The antibody Fv followed here covered a mostly helical patch on a four-helix bundle copper-binding protein from Bacillus, a surface mixing charged, polar and hydrophobic side chains. All structures and binding effects described below came from computation, and none was measured.

Target sequence: MEEDAGMMAECIRLDRECAEMCGFALQAMTRNSPYAEDICQLCAKVCEACGNECSLHKHDHCQLCAESCFACAEAFRKIAS

Starting design: VH: EVQLQQSGPELVKPGASVKVSCKASGYSFDSSAIYWVKQNHGESLEWIAYIKTYFDDIFYNQKFQGKATVTLDKSSSTAFMHLNSLTSEDSAVYYCARYGYFQVFWGQGTLVTVSA VL: QAVVTQESALTTSPGETVTLTCRSSTGISIDEAVVNWVQEKPDHLFSGLIGVGGKRAPGVPARFSGSLTGDKAVLTITGAQTEDEAIYFCALIHDYRAVFGGGTKLTVL

This is the structural model for those sequences.
Amino acid sequence: MEEDAGMMAECIRLDRECAEMCGFALQAMTRNSPYAEDICQLCAKVCEACGNECSLHKHDHCQLCAESCFACAEAFRKIAS
Amino acid sequence: EVQLQQSGPELVKPGASVKVSCKASGYSFDSSAIYWVKQNHGESLEWIAYIKTYFDDIFYNQKFQGKATVTLDKSSSTAFMHLNSLTSEDSAVYYCARYGYFQVFWGQGTLVTVSA
Amino acid sequence: QAVVTQESALTTSPGETVTLTCRSSTGISIDEAVVNWVQEKPDHLFSGLIGVGGKRAPGVPARFSGSLTGDKAVLTITGAQTEDEAIYFCALIHDYRAVFGGGTKLTVL
């Protein structure tokens, strides 16, 4: 029970980290940053880690997080290529 | 392509230790986690441990606490499992598996034989 | 501790539809766990087949499908082929912990 709450909190924390990284990557692209490709590559990696972690938990929030994270990872991977 | 290359078979005496390696390639090592699994002679599978590559969290099956210790070397993209104080009950094939949302990849297995 | 039960053996014929089941006893219920299906072919060749939400792994033939029905997980092979002869394990993942079923040996004659 308590371990489930701790794992839920980690899923939520990773979701927030993924969302923040995605926002930063979008801002870098909007500014035409010379680092935009590197930031998008890192964003894709962060989103993939978040997606894999959240997918291990049956809770609906975690499954939706996993789907969102992988959609973001794919989008930024394409941009960084 | 994703590959998990495990170290070769081990033949050891009771009381010895063994360290099984699992070298990952074809994906970002720090974007997923590694499961360690024992396949017993009766073909049954037992989970040993789960190790995150992105936060270094480790979860052990209580049955294997004190028996198994898992570690990572991120610079070589390699996971390790150390088995101590071996007995004949530890003779088995041991696997690493990379968990992913889209696909779980398994290593080829490492045969550990404990013989007097 | 959770006990995950599968049929020990099933026999089918090419072209037939076969279903493999996976049940959990006390502890972790099927609806609380993430279910994965794994195929073991000769010489300890393990391949992930079905993952989260019943999704097939890339490259897995469309004849394989996974679903949850009531208190069990089901792997369906629609139109079995001779190369599908293998041992099939379900794994229930809850709190990072995995519990494997005993495996179902599928024979295709």
């Amino acid at each position: 029970m308590e371990e489930d709450a701790g794992m839920m909190a980690e899923c939520i924390r990773l979701d927030r980290e993924c969302a923040e990284m995605c926002g930063f990557a979008l801002q870098a692209m909007t500014r035409n940053s010379p680092y935009a490709e590197d930031i998008c590559q890192l964003c894709a990696k962060v989103c993939e880690a978040c997606g894999n972690e959240c997918s291990l938990h049956k809770h609906d929030h975690c499954q939706l997080c996993a789907e969102s994270c992988f959609a973001c990872a794919e989008a930024f991977r394409k941009i960084a290529s | 392509e994703v590959q998990l290359q495990q170290s070769g078979p081990e033949l050891v005496k009771p009381g010895a230790s063994v360290k099984v390696s699992c070298k990952a390639s074809g994906y970002s090592f720090d974007s997923s986690a590694i499961y360690w699994v024992k396949q017993n002679h009766g073909e049954s599978l037992e989970w040993i441990a789960y190790i995150k590559t992105y936060f270094d969290d480790i979860f052990y099956n209580q049955k294997f606490q004190g028996k198994a210790t898992v570690t990572l070397d991120k610079s070589s993209s390699t996971a390790f499992m150390h088995l101590n104080s071996l007995t004949s009950e530890d003779s088995a094939v041991y696997y690493c598996a990379r968990y992913g949302y889209f696909q779980v990849f398994w290593g080829q297995g490492t045969l550990v034989t404990v013989s007097a | 501790q959770a006990v995950v039960t599968q049929e020990s053996a099933l026999t089918t014929s090419p072209g037939e539809t076969v279903t493999l089941t996976c049940r959990s006893s006390t502890g972790i219920s099927i609806d609380e766990a993430v279910v994965n299906w794994v195929q073991e072919k000769p010489d300890h060749l393990f391949s992930g087949l079905i993952g989260v939400g019943g999704k097939r792994a890339p490259g897995v033939p469309a004849r394989f499908s996974g679903s949850l029905t009531g208190d069990k997980a089901v792997l369906t092979i629609t139109g079995a082929q001779t190369e599908d002869e293998a041992i099939y394990f379900c794994a229930l993942i809850h709190d990072y912990r995995a519990v494997f079923g005993g495996g179902t040996k599928l024979t295709v004659l």

H: and L: mark the binder's heavy and light chains, and residues without a prefix belong to the target. Numbering is sequential along each chain, with no antibody scheme applied.

At the start, CDR-H1 lay against Lys45, Glu48 and Ala49, and CDR-H2 reached Leu14, Glu53 and Leu56. CDR-H3 ran past Asn52 and Ser55 to Phe70, while the light chain met Met7, Leu56 and His57. Each mutant was built on and compared with the working design, the best found up to that point. Mutations came in groups, so explanations of their individual effects are inferences.

The first mutant had leucine in place of H:Ser28, tyrosine in place of H:Phe55 and tyrosine in place of H:Gly100. The calculation was indifferent, and the starting design stayed. Where glycine had only grazed Asn52, the new CDR-H3 ring lay against Glu48 and Phe70 and hydrogen-bonded to Glu48. However, H:Arg98 lost its salt bridge to that glutamate, H:Tyr55 loosened from Leu14, and position 28 exchanged Lys45 for Arg77. Gains and losses may have cancelled.

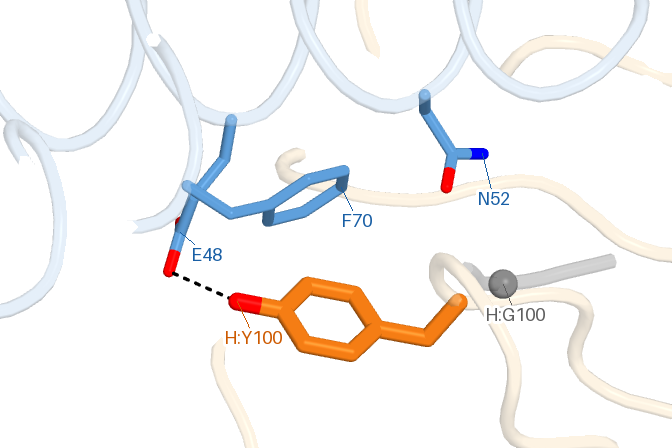
Tyrosine in place of H:Gly100 near Glu48, Asn52 and Phe70, with the old residue gray, the new one orange and target residues blue. Throughout, dashed lines are the polar contacts of just the one model drawn; only those that persist from model to model count as bonds in the text.

Glutamate in place of H:Asp30, alanine in place of H:Ser32 and phenylalanine in place of H:Tyr99 left the prediction about level, and were not kept. The salt bridge from position 30 to Lys45 disappeared, and position 99, stripped of its hydroxyl, let go of Ser55 and Leu56. H:Ala32 settled against Asn52 and H:Tyr54 found Leu14 and Glu17, perhaps compensating.

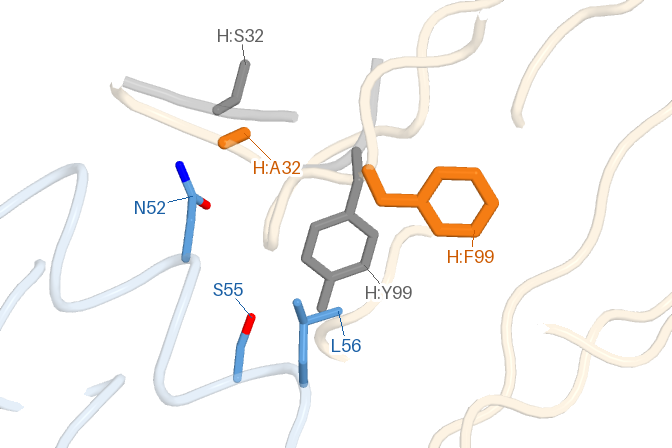
Phenylalanine in place of H:Tyr99 and alanine in place of H:Ser32, with Asn52, Ser55 and Leu56.

With isoleucine in place of H:Thr53, arginine in place of H:Tyr99 and tyrosine in place of H:Gly100, the mutant was favored by the calculation and became the working design. H:Arg99 preserved the Ser55 hydrogen bond and Leu56 contact while adding hydrogen bonds with Asn52. Arginine suits such a spot because its hydrocarbon stem can rest on leucine while its tip donates hydrogen bonds. H:Tyr100 again engaged Glu48 and Phe70, and position 53 stayed off the target. That tyrosine had brought no net gain in its earlier company, so arginine plausibly contributed, although it was never isolated.

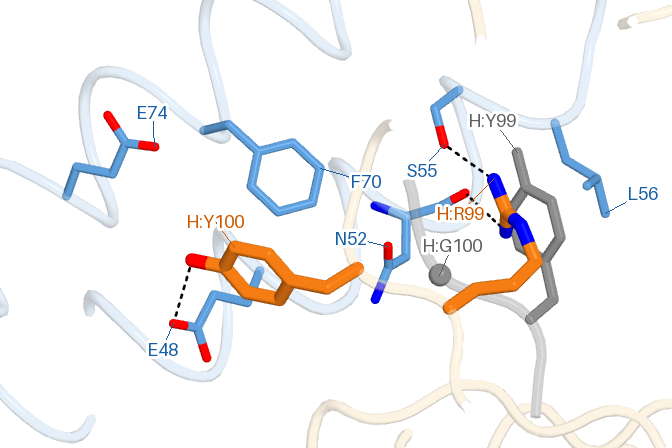
Arginine in place of H:Tyr99 and tyrosine in place of H:Gly100, with Glu48, Asn52, Ser55, Leu56 and Phe70.

Next came glutamate in place of H:Tyr54, aspartate in place of H:Tyr101 and glycine in place of L:Ile93, which the calculation strongly disfavored. H:Tyr101 had spanned Ser55, Ala66 and Phe70, with its backbone bonded to Asn52; aspartate retained only Phe70. H:Glu54 left Val46 and Ala49 for Lys45, and L:Gly93 could not reach Leu56. Carboxylates probably made poor covers for these largely nonpolar surfaces.

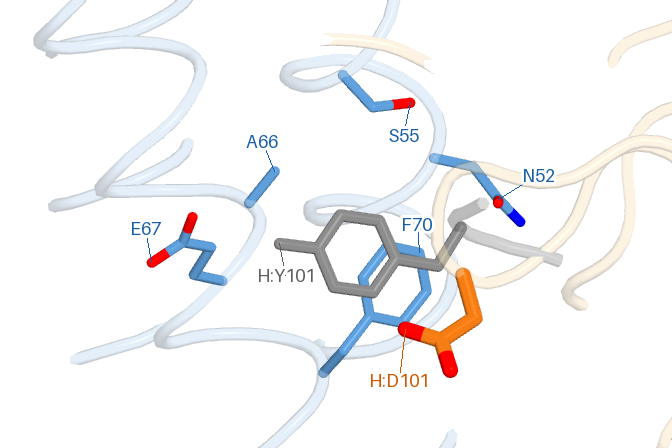
Aspartate in place of H:Tyr101, with Asn52, Ser55, Ala66 and Phe70.

A mutant carrying arginine in place of H:Tyr100, serine in place of L:Ile30 and asparagine in place of L:Asp95 was disfavored. H:Arg100 formed a salt bridge with Glu48, but gave up Phe70 and brought its positive charge near Arg77. L:Ser30 gained a backbone hydrogen bond to Lys58, and position 95 remained peripheral. The ion pair apparently did not repay the lost ring contact and the likely repulsion.

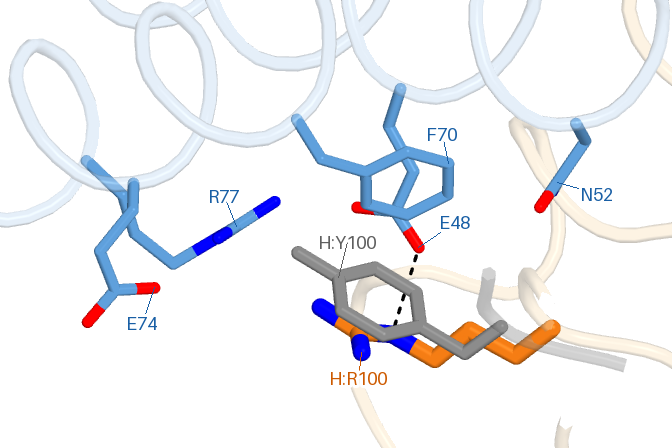
Arginine in place of H:Tyr100, with Glu48, Phe70 and Arg77.

Asparagine in place of H:Ser28, histidine in place of H:Arg99 and phenylalanine in place of H:Tyr101 were together disfavored. Histidine still reached Ser55 and Leu56, but touched Asn52 without arginine's hydrogen bonds. H:Phe101 held Phe70 while shifting from Ala66 toward Glu48, Gly51 and Cys69. H:Asn28 leaned on Arg77, and H:Asp30 lost its salt bridge to Lys45. The missing polar links may have outweighed the new ring contacts.

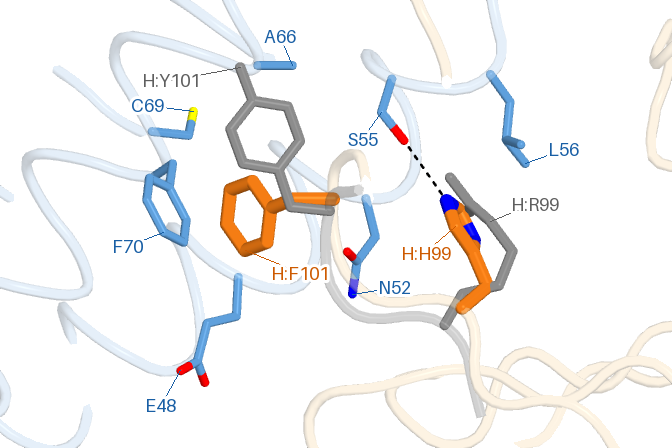
Phenylalanine in place of H:Tyr101 and histidine in place of H:Arg99, with Glu48, Asn52, Ser55, Leu56 and Phe70.

When asparagine went in place of H:Tyr50, glycine in place of H:Arg99 and leucine in place of L:Val34, the calculation disfavored the result by a wide margin. Both heavy-chain positions lost Leu56, and glycine made none of arginine's hydrogen bonds to Asn52 and Ser55. L:Leu34 kept Leu56 and exchanged His57 for Lys58. A new salt bridge from L:Lys55 to Glu67 seemed unable to make up for the emptier center.

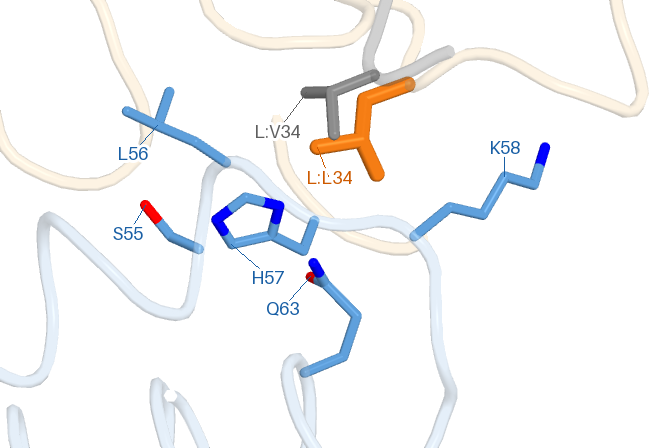
Leucine in place of L:Val34, with Leu56, His57 and Lys58.

Threonine in place of H:Ser28, asparagine in place of H:Arg99 and asparagine in place of H:Tyr100 made a heavily disfavored mutant. H:Asn99 only skimmed Asn52, Ser55 and Leu56, while H:Asn100 kept the Glu48 hydrogen bond but lost Phe70. H:Thr28 met Lys45, and H:Arg98 regained its salt bridge to Glu48. Asparagine offered polarity, but probably too little reach and surface for either CDR-H3 position.

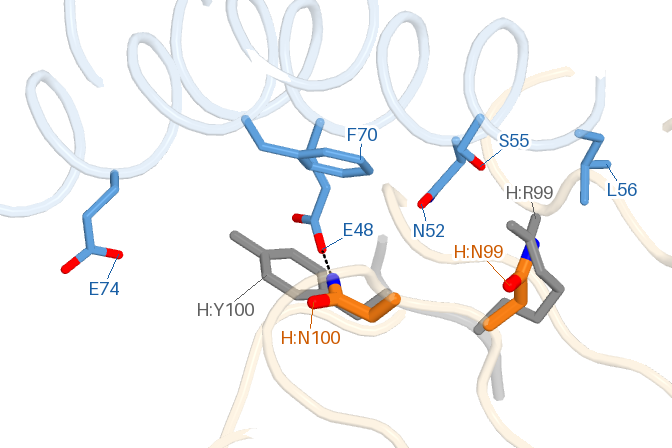
Asparagine in place of both H:Arg99 and H:Tyr100, with Glu48, Asn52, Ser55, Leu56 and Phe70.

The calculation sharply disfavored aspartate in place of H:Ser31, histidine in place of H:Tyr101 and tryptophan in place of L:Asp31. H:Ser31 had hydrogen-bonded to Glu48; aspartate put a like charge beside it, though it also paired with Arg77. H:His101 kept Phe70 but turned toward Glu48 and Glu74, abandoning Asn52, Ser55 and Ala66. Light-chain position 31 still only brushed Lys58, making the heavy-chain changes the likelier causes.

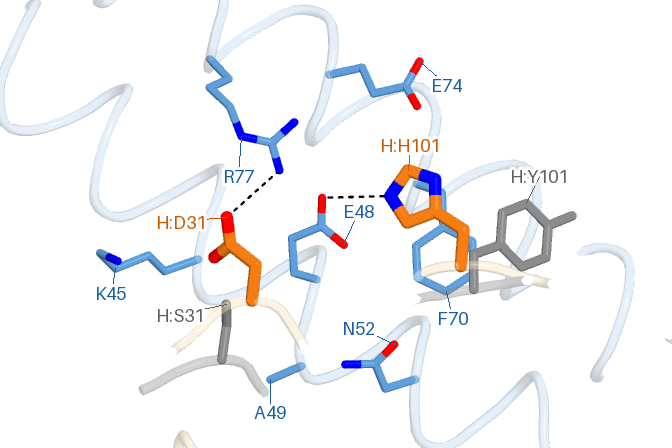
Histidine in place of H:Tyr101 and aspartate in place of H:Ser31, with Glu48, Asn52, Phe70, Glu74 and Arg77.

Another mutant combined isoleucine in place of H:Ser31, leucine in place of H:Tyr54 and arginine in place of H:Tyr101, and was strongly disfavored. Isoleucine had no hydroxyl to offer Glu48, whereas leucine preserved the Val46 and Ala49 contacts. H:Arg101 paired with Glu48 but approached Arg77 and left Ser55 and Ala66, and neighboring H:Tyr100 lost Phe70. With opposite charges so close together on the target, attracting one seemed to mean repelling the other.

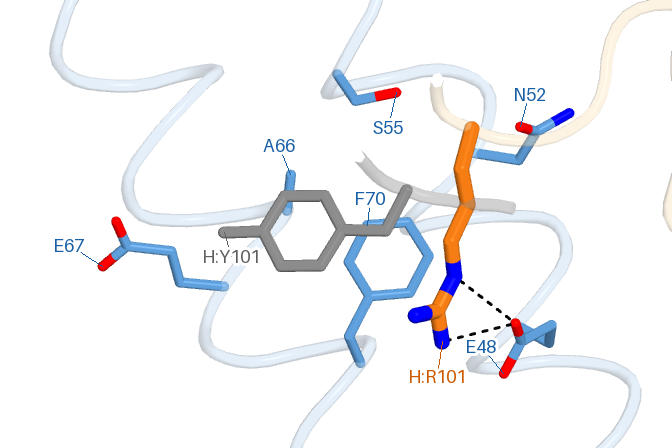
Arginine in place of H:Tyr101, with Glu48, Asn52, Ser55, Ala66 and Phe70.

Threonine in place of H:Ser31, asparagine in place of H:Tyr54 and alanine in place of L:Val34 were greatly disfavored as a set. Threonine reproduced serine's hydrogen bonds. H:Asn54, however, lost Val46 and hardly reached Ala49, H:Phe55 came away from Leu14 and Ala49, and L:Ala34 withdrew from Leu56 and His57. Reduced hydrophobic coverage was the most plausible cost.

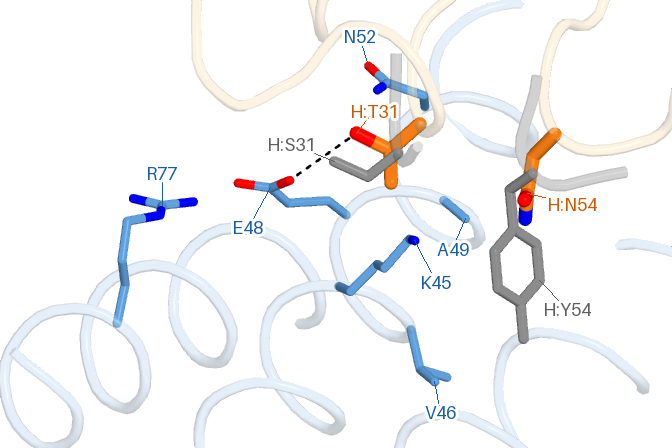
Threonine in place of H:Ser31 and asparagine in place of H:Tyr54, with Lys45, Val46, Glu48, Ala49 and Asn52.

Phenylalanine in place of H:Tyr54, aspartate in place of L:Gly54 and tyrosine in place of L:His94 were favored by the calculation, and all entered the working design. H:Phe54 covered Val46 and Ala49 as before, suggesting that this nonpolar spot needed no hydroxyl. L:Tyr94 reached Met7, a good partner for an aromatic ring, where histidine had made no lasting contact; L:Asp54 stayed clear of the target. H:Arg99 extended its bonding with Asn52 and Ser55, and H:Tyr50 took over from L:Tyr96 in bonding to Glu53, although L:Val34 and L:Ile93 lost Leu56. No single mutation could be credited.

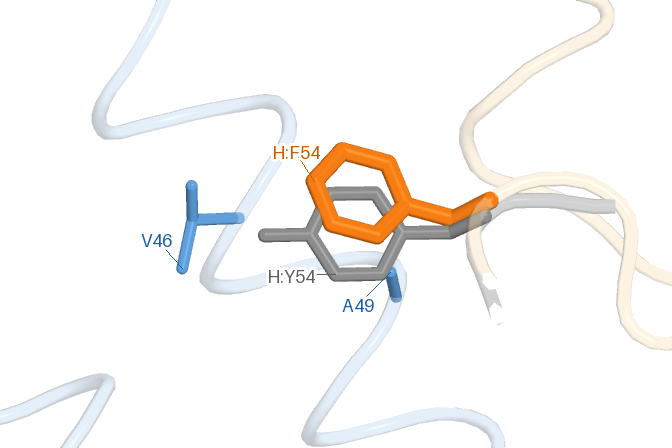
Phenylalanine in place of H:Tyr54, with Val46 and Ala49.

Proline in place of H:Ser32, glycine in place of H:Arg99 and phenylalanine in place of H:Tyr100 produced a mutant that was strongly disfavored. Glycine again erased the hydrogen bonds at position 99. H:Phe100 touched Glu48 without bonding to it and lost Phe70, while H:Tyr101 slipped from Asn52 and Ser55. Position 32 was marginal before and after, so the weakened CDR-H3 contacts probably mattered most.

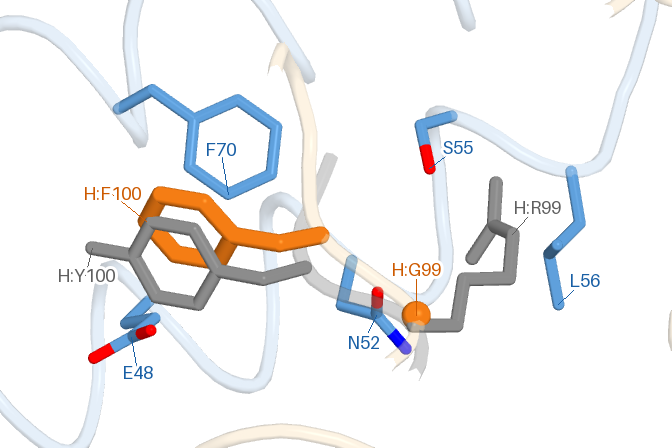
Phenylalanine in place of H:Tyr100 and glycine in place of H:Arg99, with Glu48, Asn52, Ser55, Leu56 and Phe70.

The calculation disfavored threonine in place of H:Ser31, isoleucine in place of H:Tyr50 and methionine in place of H:Phe55. Threonine again retained the Glu48 hydrogen bond. H:Ile50 lost tyrosine's bond to Glu53 and most of its Leu56 contact, and H:Met55 no longer covered Leu14 or Ala49. Hydrophobicity alone appeared insufficient without the shape and reach of the rings.

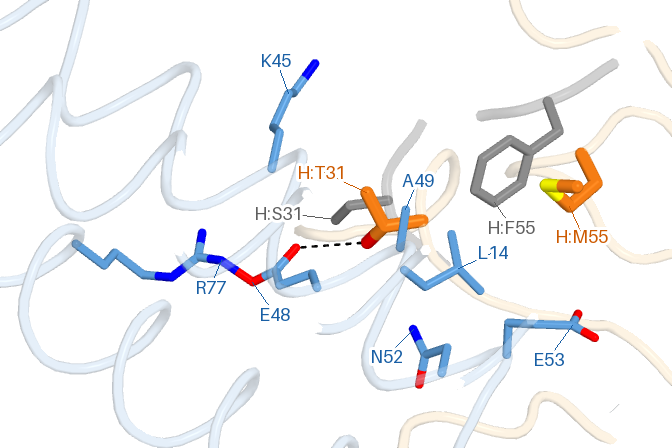
Threonine in place of H:Ser31 and methionine in place of H:Phe55, with Leu14, Glu48, Ala49 and Glu53.

Tyrosine in place of H:Ser31, asparagine in place of H:Lys52 and tryptophan in place of L:Tyr96 were disfavored by a large margin. H:Tyr31 kept Lys45 but lost Glu48. H:Asn52 and L:Trp96 both hydrogen-bonded to Glu53, and the tryptophan met Met7 as L:Tyr94 lost it. H:Phe54 also left Val46. The bulkier residues may have displaced their neighbors, but the contacts did not fully explain so large a drop.

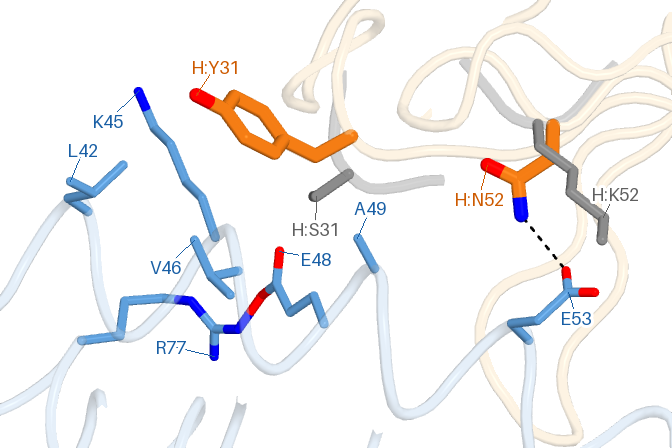
Tyrosine in place of H:Ser31 and asparagine in place of H:Lys52, with Lys45, Glu48 and Glu53.

With asparagine in place of H:Ser31, isoleucine in place of H:Arg99 and leucine in place of L:Ile30, the mutant was heavily disfavored. H:Asn31 held Glu48 but lost Lys45, and position 30 of the light chain remained at the fringe near Lys58. H:Ile99 kept only the backbone bond to Asn52, which needs no particular side chain. Losing arginine's side-chain interactions with Asn52, Ser55 and Leu56 was the likely penalty.

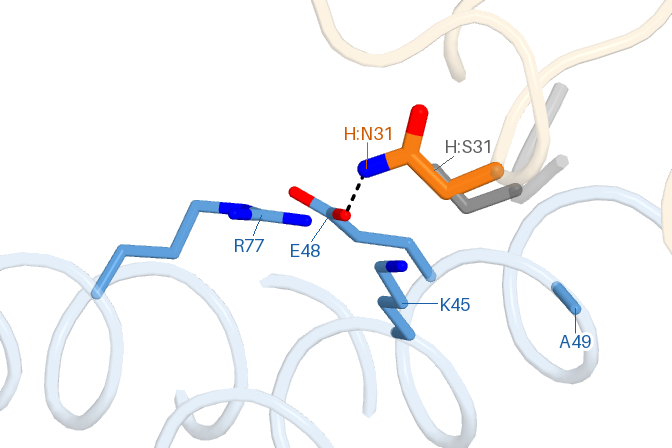
Asparagine in place of H:Ser31, with Lys45, Glu48, Ala49 and Arg77.

Tryptophan in place of H:Tyr50, alanine in place of H:Tyr101 and arginine in place of L:Asp31 were strongly disfavored by the calculation. H:Trp50 retained Leu56 but not the Glu53 hydrogen bond. H:Ala101 kept Asn52 and Phe70 while losing Ser55, Ala66 and Glu67, and H:Phe102 moved onto part of that surface, apparently an inadequate substitute. Reversing the charge at light-chain position 31 left its faint Lys58 contact unchanged.

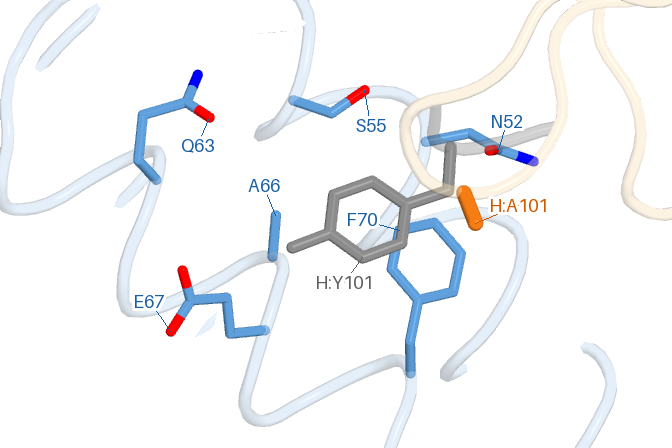
Alanine in place of H:Tyr101, with Asn52, Ser55, Ala66, Glu67 and Phe70.

The best design overall carried H:Ile53, H:Phe54, H:Arg99, H:Tyr100, L:Asp54 and L:Tyr94. The calculation favored it greatly over the start and modelled its interface with confidence.

Final design: VH: EVQLQQSGPELVKPGASVKVSCKASGYSFDSSAIYWVKQNHGESLEWIAYIKIFFDDIFYNQKFQGKATVTLDKSSSTAFMHLNSLTSEDSAVYYCARRYYFQVFWGQGTLVTVSA VL: QAVVTQESALTTSPGETVTLTCRSSTGISIDEAVVNWVQEKPDHLFSGLIGVGDKRAPGVPARFSGSLTGDKAVLTITGAQTEDEAIYFCALIYDYRAVFGGGTKLTVL

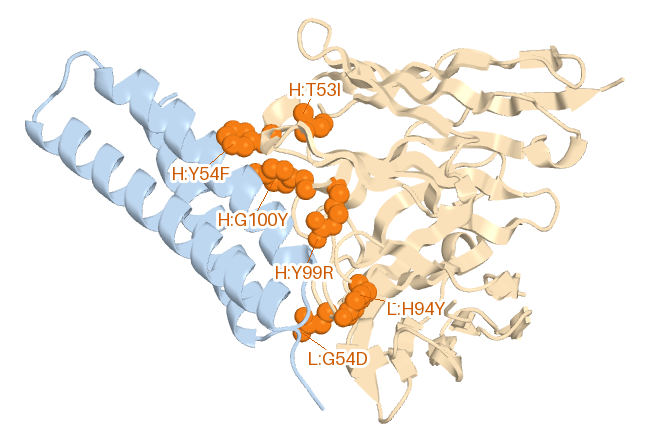
The final complex, with the target pale blue, the binder pale orange and side chains that differ from the start as orange spheres.

For this target, the predictions favored an interface centered on CDR-H3: a long hydrogen-bond donor, H:Arg99, across Asn52, Ser55 and Leu56; H:Tyr100 joining Glu48 to Phe70; and H:Tyr101 covering Ser55, Ala66 and Phe70. Around that center, they favored phenylalanines at H:54 and H:55 over Val46, Ala49 and Leu14, tyrosine at H:50 for Glu53 and Leu56, and a small hydroxyl side chain at H:31 for Glu48. On the light chain, L:Tyr94 covered Met7 and L:Val34 met His57. Since the mutations were grouped, these preferences remained inferences, and the contacts gave no role to H:Ile53 or L:Asp54.

The predictions argued against shortening H:Arg99, trading the interface rings for small or charged residues, and placing charges near the Glu48 and Arg77 pair. New salt bridges repeatedly failed to rescue such mutants, whereas the favored designs combined close aromatic contact with hydrogen bonding around Asn52 and Ser55.